# Minibinder mutants against a Williamsia Usp family protein

Target, a Usp family protein from Williamsia: MADKMLSPFQRGHFVAYTTTRQDGPIVLGCNGSEASIRAITAASRLTGGPADIILVCAIRAPSPPPRPTRLHDALKAEAYLLTDRATVDEVLRRSTEAALVAGLRPLAALYLHGDPVRVLLSTAERYQSPTIIAGMNGQSPSRLNRRLARRLPSDVALIATDGTTHLRSRSASTTHKHNQTKAWRAVHRPANA

Starting minibinder: MEKIKMSYGDLELWIKVYDKNGNLLSTMLLFVDEKEALEIKKDFEKYKDEYKIEFKIKKSRRR

This is the structural model for those sequences.
């Protein structure tokens, strides 16, 4: 089961940006929610213009019911399978459209099944990305943001955003303090980043 | 496998990868030119015995 998260298709081994990390595309986590769309729009301001980005969708598709016991239940299981495929395609298309409206250059939009922390980190490594931008709820980092920050390479920046408030994770030494307020700082000036 | 440097091209290359049981493992939407699309397609076809892989190419209309 965990093996599928590490397959070449899930780690982006077939497509890579070979520039230096400073010039690499920004990885931007998305899930089709309005909060994630606001994060895409904020990314344009944080990057200061027509930045190259890789959109990464880590939506877990709902499983069909485990035991369809009647024809009605069996038809519902088939509907879940169709919805899963359409939902992924819709998220990728909506996220790409939002990025284009915001003036970004989406090089790719990817759905990779698996743990979103591993998916985001492996994508950033594969494309030599200097920065991961991910959404958050309200003005405080999500569990995903905190998990990313703990495993973040020292040469990759992580910015959590709700669209208006933007928090950058601090270095690995500051994460040992275990206080979210001390582990993150606000950022306001995308051009100076 | 050789890495392919992406340009922001005028084609949409959709790739879907399924395991042997038909479960969707990944969906990729790439913005590439024709040469890149063909190279990427050839790279993915190396894995056709292990995975079911679907390709769709469309012209992107971003103006």
């Amino acid at each position: 089961m965990a093996d599928k998260m590490l397959s070449p298709f899930q780690r982006g081994h077939f497509v890579a940006y070979t520039t230096t990390r400073q010039d690499g595309p920004i990885v931007l986590g998305c899930n089709g929610s309005e909060a994630s769309i606001r994060a895409i729009t904020a990314a344009s301001r944080l990057t200061g213009g027509p930045a190259d980005i890789i959109l990464v969708c880590a939506i877990r598709a709902p499983s069909p019911p485990p035991r369809p016991t009647r024809l009605h239940d069996a038809l519902k299981a088939e509907a879940y399978l169709l919805t899963d495929r359409a939902t992924v395609d819709e998220v990728l298309r909506r996220s790409t459209e939002a990025a284009l409206v915001a003036g970004l250059r989406p090089l790719a939009a990817l759905y990779l099944h698996g743990d979103p922390v591993r998916v985001l980190l492996s994508t950033a490594e594969r494309y030599q990305s200097p920065t991961i931008i991910a959404g958050m709820n309200g003005q405080s980092p999500s569990r995903l943001n905190r998990r990313l920050a703990r495993r973040l390479p020292s040469d990759v920046a992580l910015i959590a955003t709700d669209g208006t408030t933007h928090l950058r994770s601090r270095s690995a030494s500051t994460t040992h303090k275990h206080n979210q307020t001390k582990a993150w700082r606000a950022v306001h000036r995308p051009a100076n980043a | 496998m050789e890495k392919i440097k992406m340009s922001y091209g005028d084609l949409e290359l959709w790739i879907k990868v399924y395991d042997k049981n038909g479960n969707l493992l990944s969906t990729m939407l790439l913005f590439v030119d024709e040469k890149e699309a063909l190279e990427i397609k050839k790279d993915f076809e190396k894995y056709k015995d292990e995975y079911k892989i679907e390709f769709k190419i469309k012209k992107s209309r971003r103006r």

All structures and binding effects described here were inferred by computation, and none was observed in an experiment.

## 1. I4V/S26L/L29E

I4V/S26L/L29E was predicted to bind far worse than the starting design, which remained the parent. In the parent, binder I4 and L29 made backbone hydrogen bonds with target A16 and A109, respectively. The mutant could not be placed reliably on the target, so no new contacts explained the loss. A charge at position 29 or extra bulk at 26 may have disturbed the pairing of the binder's second strand with the target.

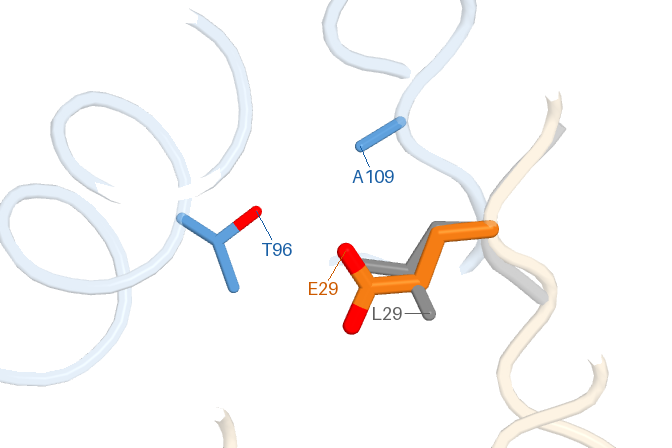
L29E is shown with target T96 and A109, with the old side chain in gray, the new one in orange and target residues in blue. Only one of the repeated predictions is pictured each time, with dashes for its possible hydrogen bonds; the text follows the consensus of the predictions, so the two can differ.

## 2. I4W/L30A

With I4W/L30A, predicted affinity decreased sharply, and the parent was kept. In the binder's N-terminal loop, W4 lay against target V15 and L107 but lacked the backbone bond to target A16. On the second strand, A30 touched target F14, whereas L30 had covered target A108. The large indole may have displaced the loop, or alanine may have left a hollow in the interface.

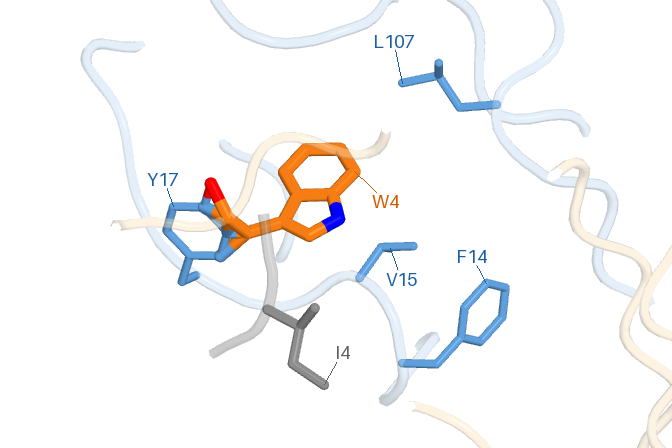
I4W is shown with target F14, V15, Y17 and L107.

## 3. T27V/F31Y

T27V/F31Y was predicted to be tolerated, but brought no gain and was not adopted. Like threonine, binder V27 contacted target V88, L92 and Y111 and kept the backbone bond to Y111, suggesting that this hydrophobic patch did not need a hydroxyl. Binder Y31 still met target T96 but lost the phenylalanine's contacts with target P106 and L107, including a backbone bond.

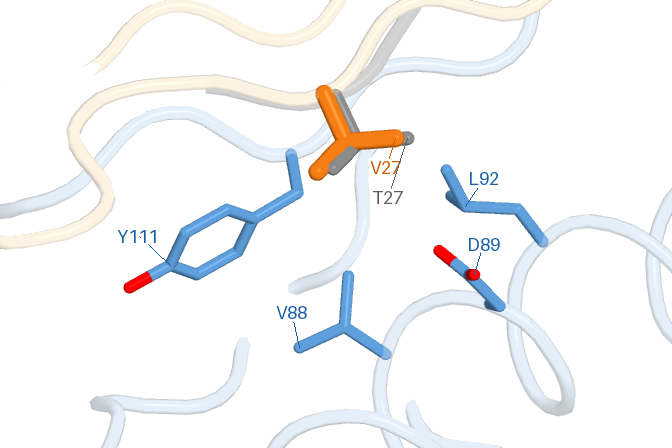
T27V is shown with target V88, D89, L92 and Y111.

## 4. M6W/W14Y

M6W/W14Y left predicted binding essentially unchanged, and the parent stayed. Binder W6 kept contact with target V15 but not L107. On the first strand, Y14 made no stable contact, whereas W14 had rested against target D89 and L92. The salt bridge from binder E12 to target R93 also disappeared, so these contacts seemed dispensable in this background.

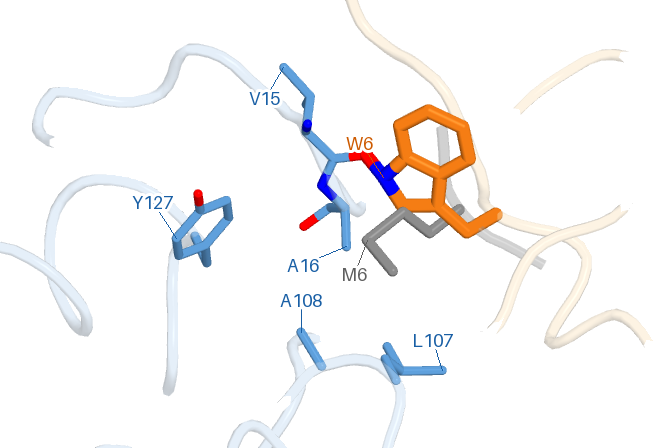
M6W is shown with target V15, A16, L107, A108 and Y127.

## 5. V17N/N23E/L29V

Predicted affinity stayed about level with V17N/N23E/L29V, which was not carried forward. Binder V29 kept the backbone bond to target A109 and added packing there, consistent with valine's preference for strands. Binder N17 gave up packing against target F9, and binder E23 only grazed target H113. The binder shifted as a whole, and its gains and losses may have balanced.

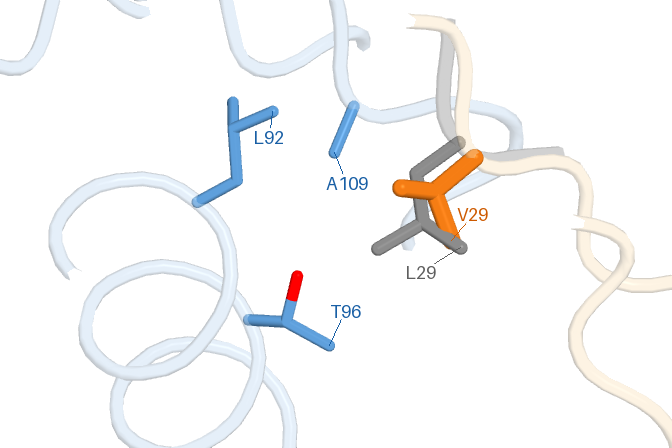
L29V is shown with target L92, T96 and A109.

## 6. Y8G/R62Y

Y8G/R62Y was predicted to bind better and became the parent. Near the binder's C-terminus, R62 had touched only target L100. Y62 lay along the target helix at T96, E97 and L100 and hydrogen-bonded to R93 and E97. A ring bearing a hydroxyl plausibly suited this partly nonpolar, partly charged surface. Binder G8 lost the tyrosine's packing against target P106 and L107, so the contacts pointed toward R62Y, although neither mutation was tested alone.

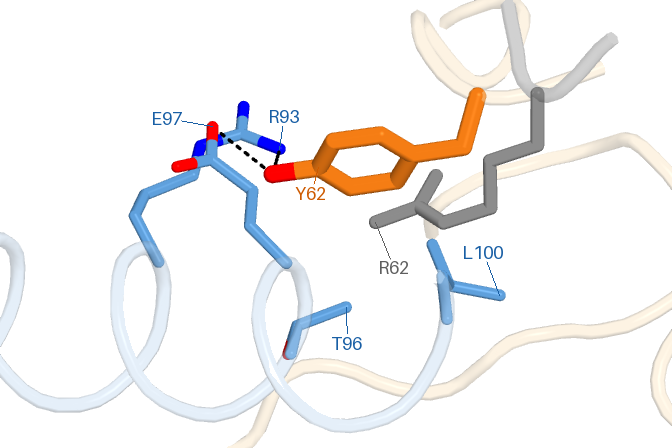
R62Y is shown with target R93, T96, E97 and L100.

## 7. K3S/M6F/W14A

K3S/M6F/W14A was predicted to be severely damaging and was discarded. Binder F6 added target V15, L107 and A108 to the methionine's contact with target Y127. However, binder S3 no longer reached target T18, binder A14 lost the tryptophan's contacts with target D89 and R93, and binder E12 lost its salt bridge. Since tyrosine had been tolerated at 14 without stable contacts, a large side chain there may have supported the binder's own sheet.

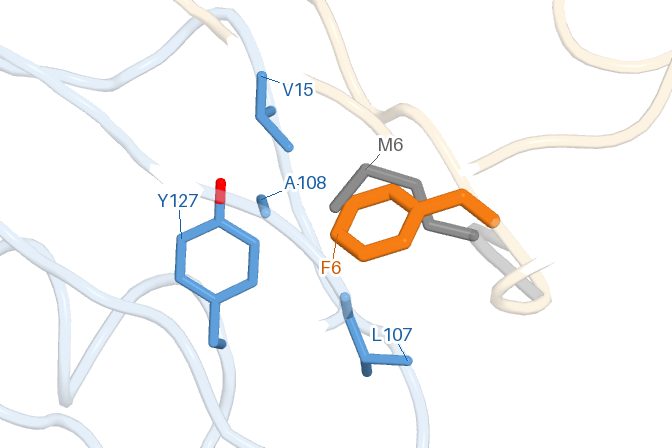
M6F is shown with target V15, L107, A108 and Y127.

## 8. N23K/M28V

Predicted binding was reduced by N23K/M28V, so the parent was retained. Binder position 23 stayed at the fringe of the interface. Binder V28 kept the methionine's contact with target L110 and added target F14. These contacts did not explain the decline, though a flexible methionine may have filled the space better than a short, branched valine.

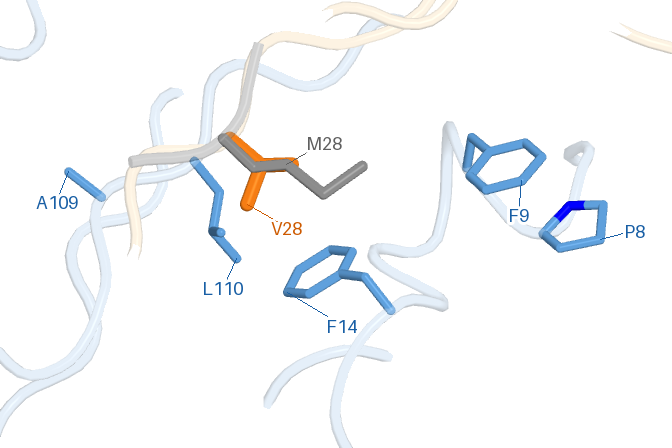
M28V is shown with target P8, F9, F14, A109 and L110.

## 9. L29N/E50R

L29N/E50R was predicted to bind worse and was dropped. Binder N29 preserved the backbone bond to target A109, and helix position 50 had no stable target contact before or after. Binder E12 lost its salt bridge, but that loss had been tolerated earlier. Asparagine is polar and a poor strand former, which offered a plausible reason, although the charge reversal at 50 could also have contributed.

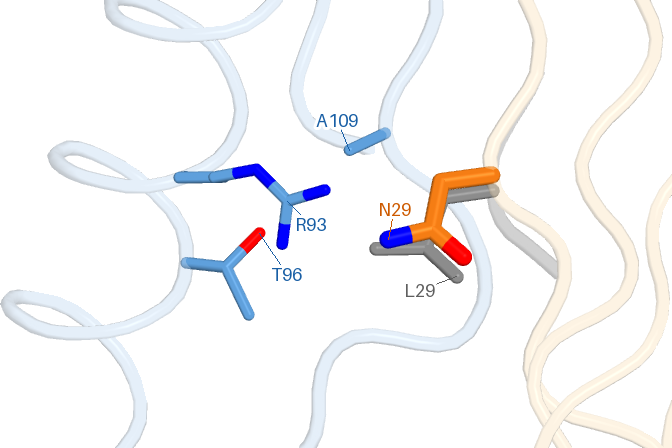
L29N is shown with target R93, T96 and A109.

## 10. L29N/Y62N

L29N/Y62N decreased predicted affinity, and the parent stood. Binder N29 again kept its backbone bond. Binder N62 touched only target L100, losing the tyrosine's hydrogen bonds to target R93 and E97 and its packing against T96 and E97. Asparagine was probably too short to span that surface, but its cost could not be separated from that of L29N.

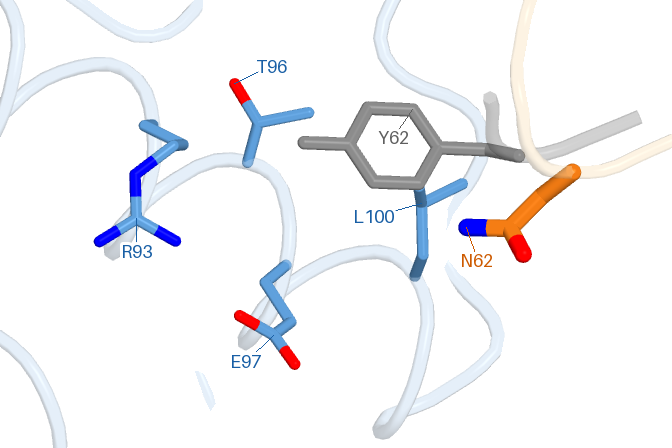
Y62N is shown with target R93, T96, E97 and L100.

## 11. T27I/F31S

T27I/F31S was predicted to be damaging and was not kept. Binder I27 reproduced the threonine's contacts. Binder S31 hydrogen-bonded to the target backbone at P106 and L107, but lost the ring's packing against target T96, P106 and L107. Given that T27V/F31Y had been tolerated, the missing aromatic ring was the likelier cause.

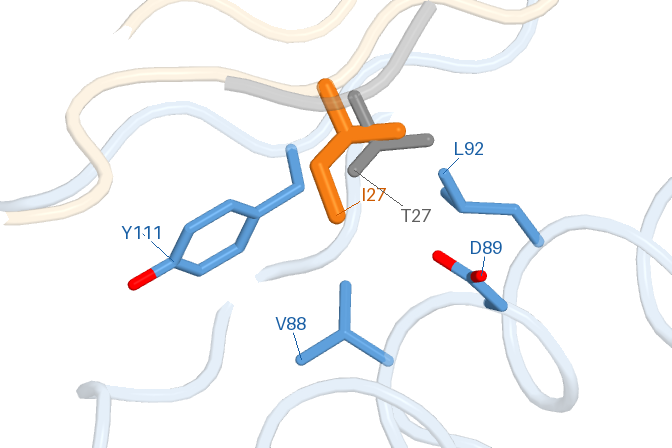
T27I is shown with target V88, D89, L92 and Y111.

## 12. M6L/K16R/S26A

With M6L/K16R/S26A, predicted binding improved, and this mutant became the parent. Binder L6 rested on target L107, whereas methionine had met target Y127. Binder R16 kept the salt bridge to target D89 and also lay against target R85, as flat guanidinium groups can despite their like charge. Binder A26, like serine, only brushed target Y111 and L112. New contacts also formed with target P8, V15 and Y17, and no single mutation could be credited.

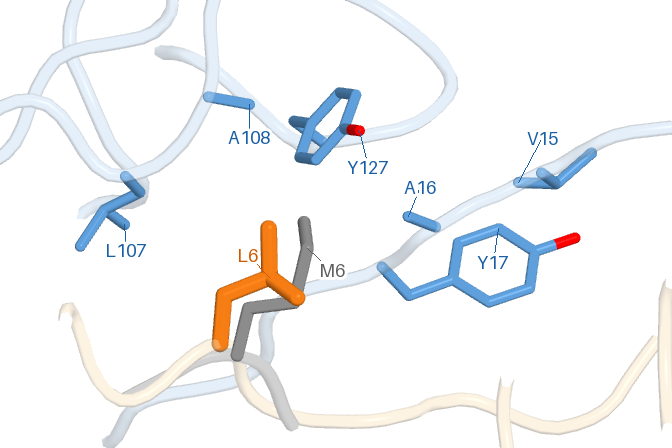
M6L is shown with target V15, A16, Y17, L107, A108 and Y127.

## 13. F44Y/E45L/K58Q

F44Y/E45L/K58Q was predicted to bind about as well as the parent, which was retained. On the binder helix, Y44 contacted target F14 as phenylalanine had, and position 45 remained out of the interface. Binder Q58 removed a positive charge near target R93. Any relief may have been offset by packing lost at target Y17, P106 and Y111.

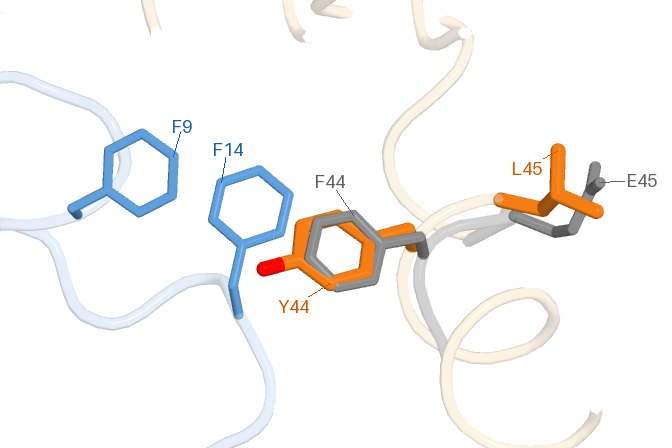
F44Y and E45L are shown with target F9 and F14.

## 14. R16K/L38K/K42E

R16K/L38K/K42E made no clear difference to predicted affinity and was not adopted. Binder K16 kept the salt bridge to target D89 without touching target R85, while binder positions 38 and 42 had no stable target contact in either form. Either basic residue therefore seemed adequate at 16, which argued against K16R alone explaining mutant 12.

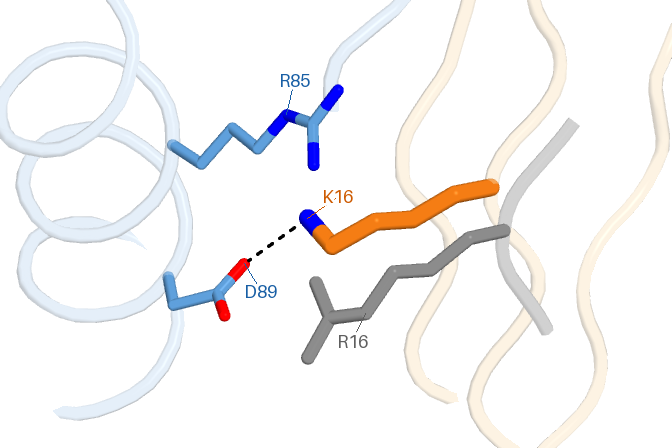
R16K is shown with target R85 and D89.

## 15. K3T/R61P

K3T/R61P was predicted to be tolerated, without displacing the parent. Binder T3 contacted target A16 and T18 instead of Y17. Binder P61 lost both the arginine's packing against target R93 and its like-charge approach to that residue. Both ends of the binder appeared able to exchange contacts at little net cost.

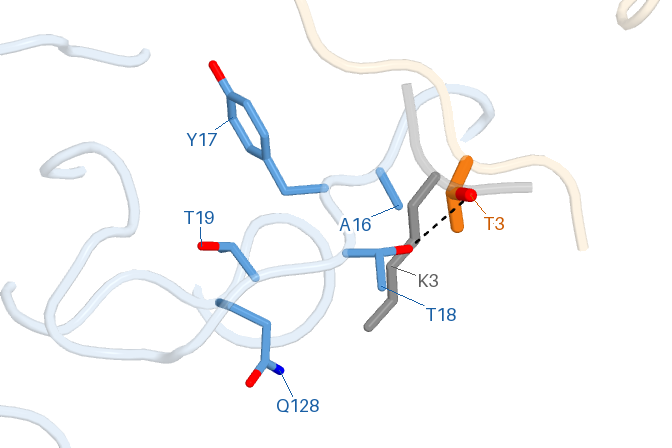
K3T is shown with target A16, Y17, T18, T19 and Q128.

## 16. L6K/A26G/R61L

L6K/A26G/R61L reduced predicted binding and was discarded. Binder K6 only skimmed target L107, where leucine had packed, and the surrounding loop lost contacts with target V15, Y17 and R105. Binder G26 remained in marginal contact, and binder L61 kept packing against target R93 without the like charge. A charge beside a hydrophobic patch, or a strand loosened by glycine, could have accounted for the decrease.

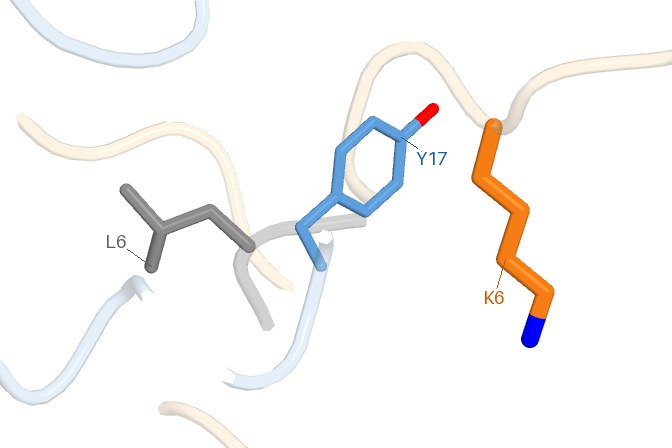
L6K is shown with target Y17, with the old binder laid onto the new pose.

## Final design

The best design was mutant 12, which carried M6L/Y8G/K16R/S26A/R62Y. It was predicted to bind far better than the starting design, and its interface was modelled with confidence.

Final sequence: MEKIKLSGGDLELWIRVYDKNGNLLATMLLFVDEKEALEIKKDFEKYKDEYKIEFKIKKSRYR

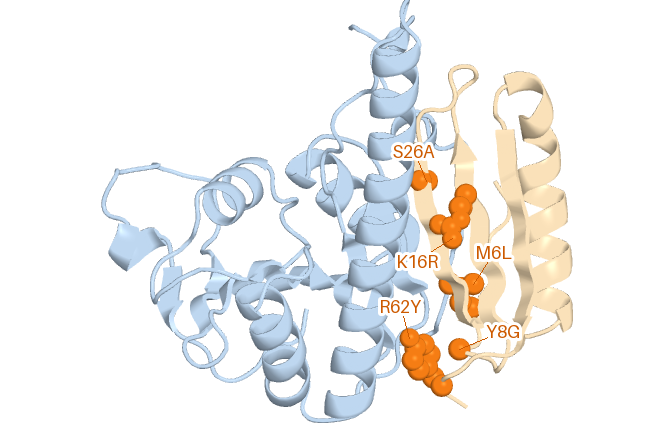
The final complex is shown with the target in pale blue, the binder in pale orange and side chains that differ from the start as orange spheres.

## What the target wants from a binder

The predictions favored a binder strand, residues 25 to 31, paired through its backbone with target L107, A109, Y111 and H113. Side-chain preferences were less certain, because mutations always came in groups. Along this strand they pointed to threonine or valine at 27, methionine at 28, leucine or valine at 29, leucine at 30 and an aromatic ring at 31, with a small alanine or serine at 26.

Around the strand, the predictions favored binder Y62 against the target helix from R93 to L100, lysine or arginine at binder 16 opposite target D89, and a hydrophobic residue at binder 6, with leucine against target L107 in the best design. Aromatic residues at binder 44, 47 and 51 covered target F14, though only 44 was varied.

The changes to avoid, each seen in mutants with reduced predicted binding, were a polar or charged residue at binder 29, loss of the ring at 14, 31 or 62, leucine or glycine at 26, and shorter side chains at 28 or 30. Tryptophan at 4 and phenylalanine or lysine at 6 were also suspect, even though the two aromatic residues gained contacts.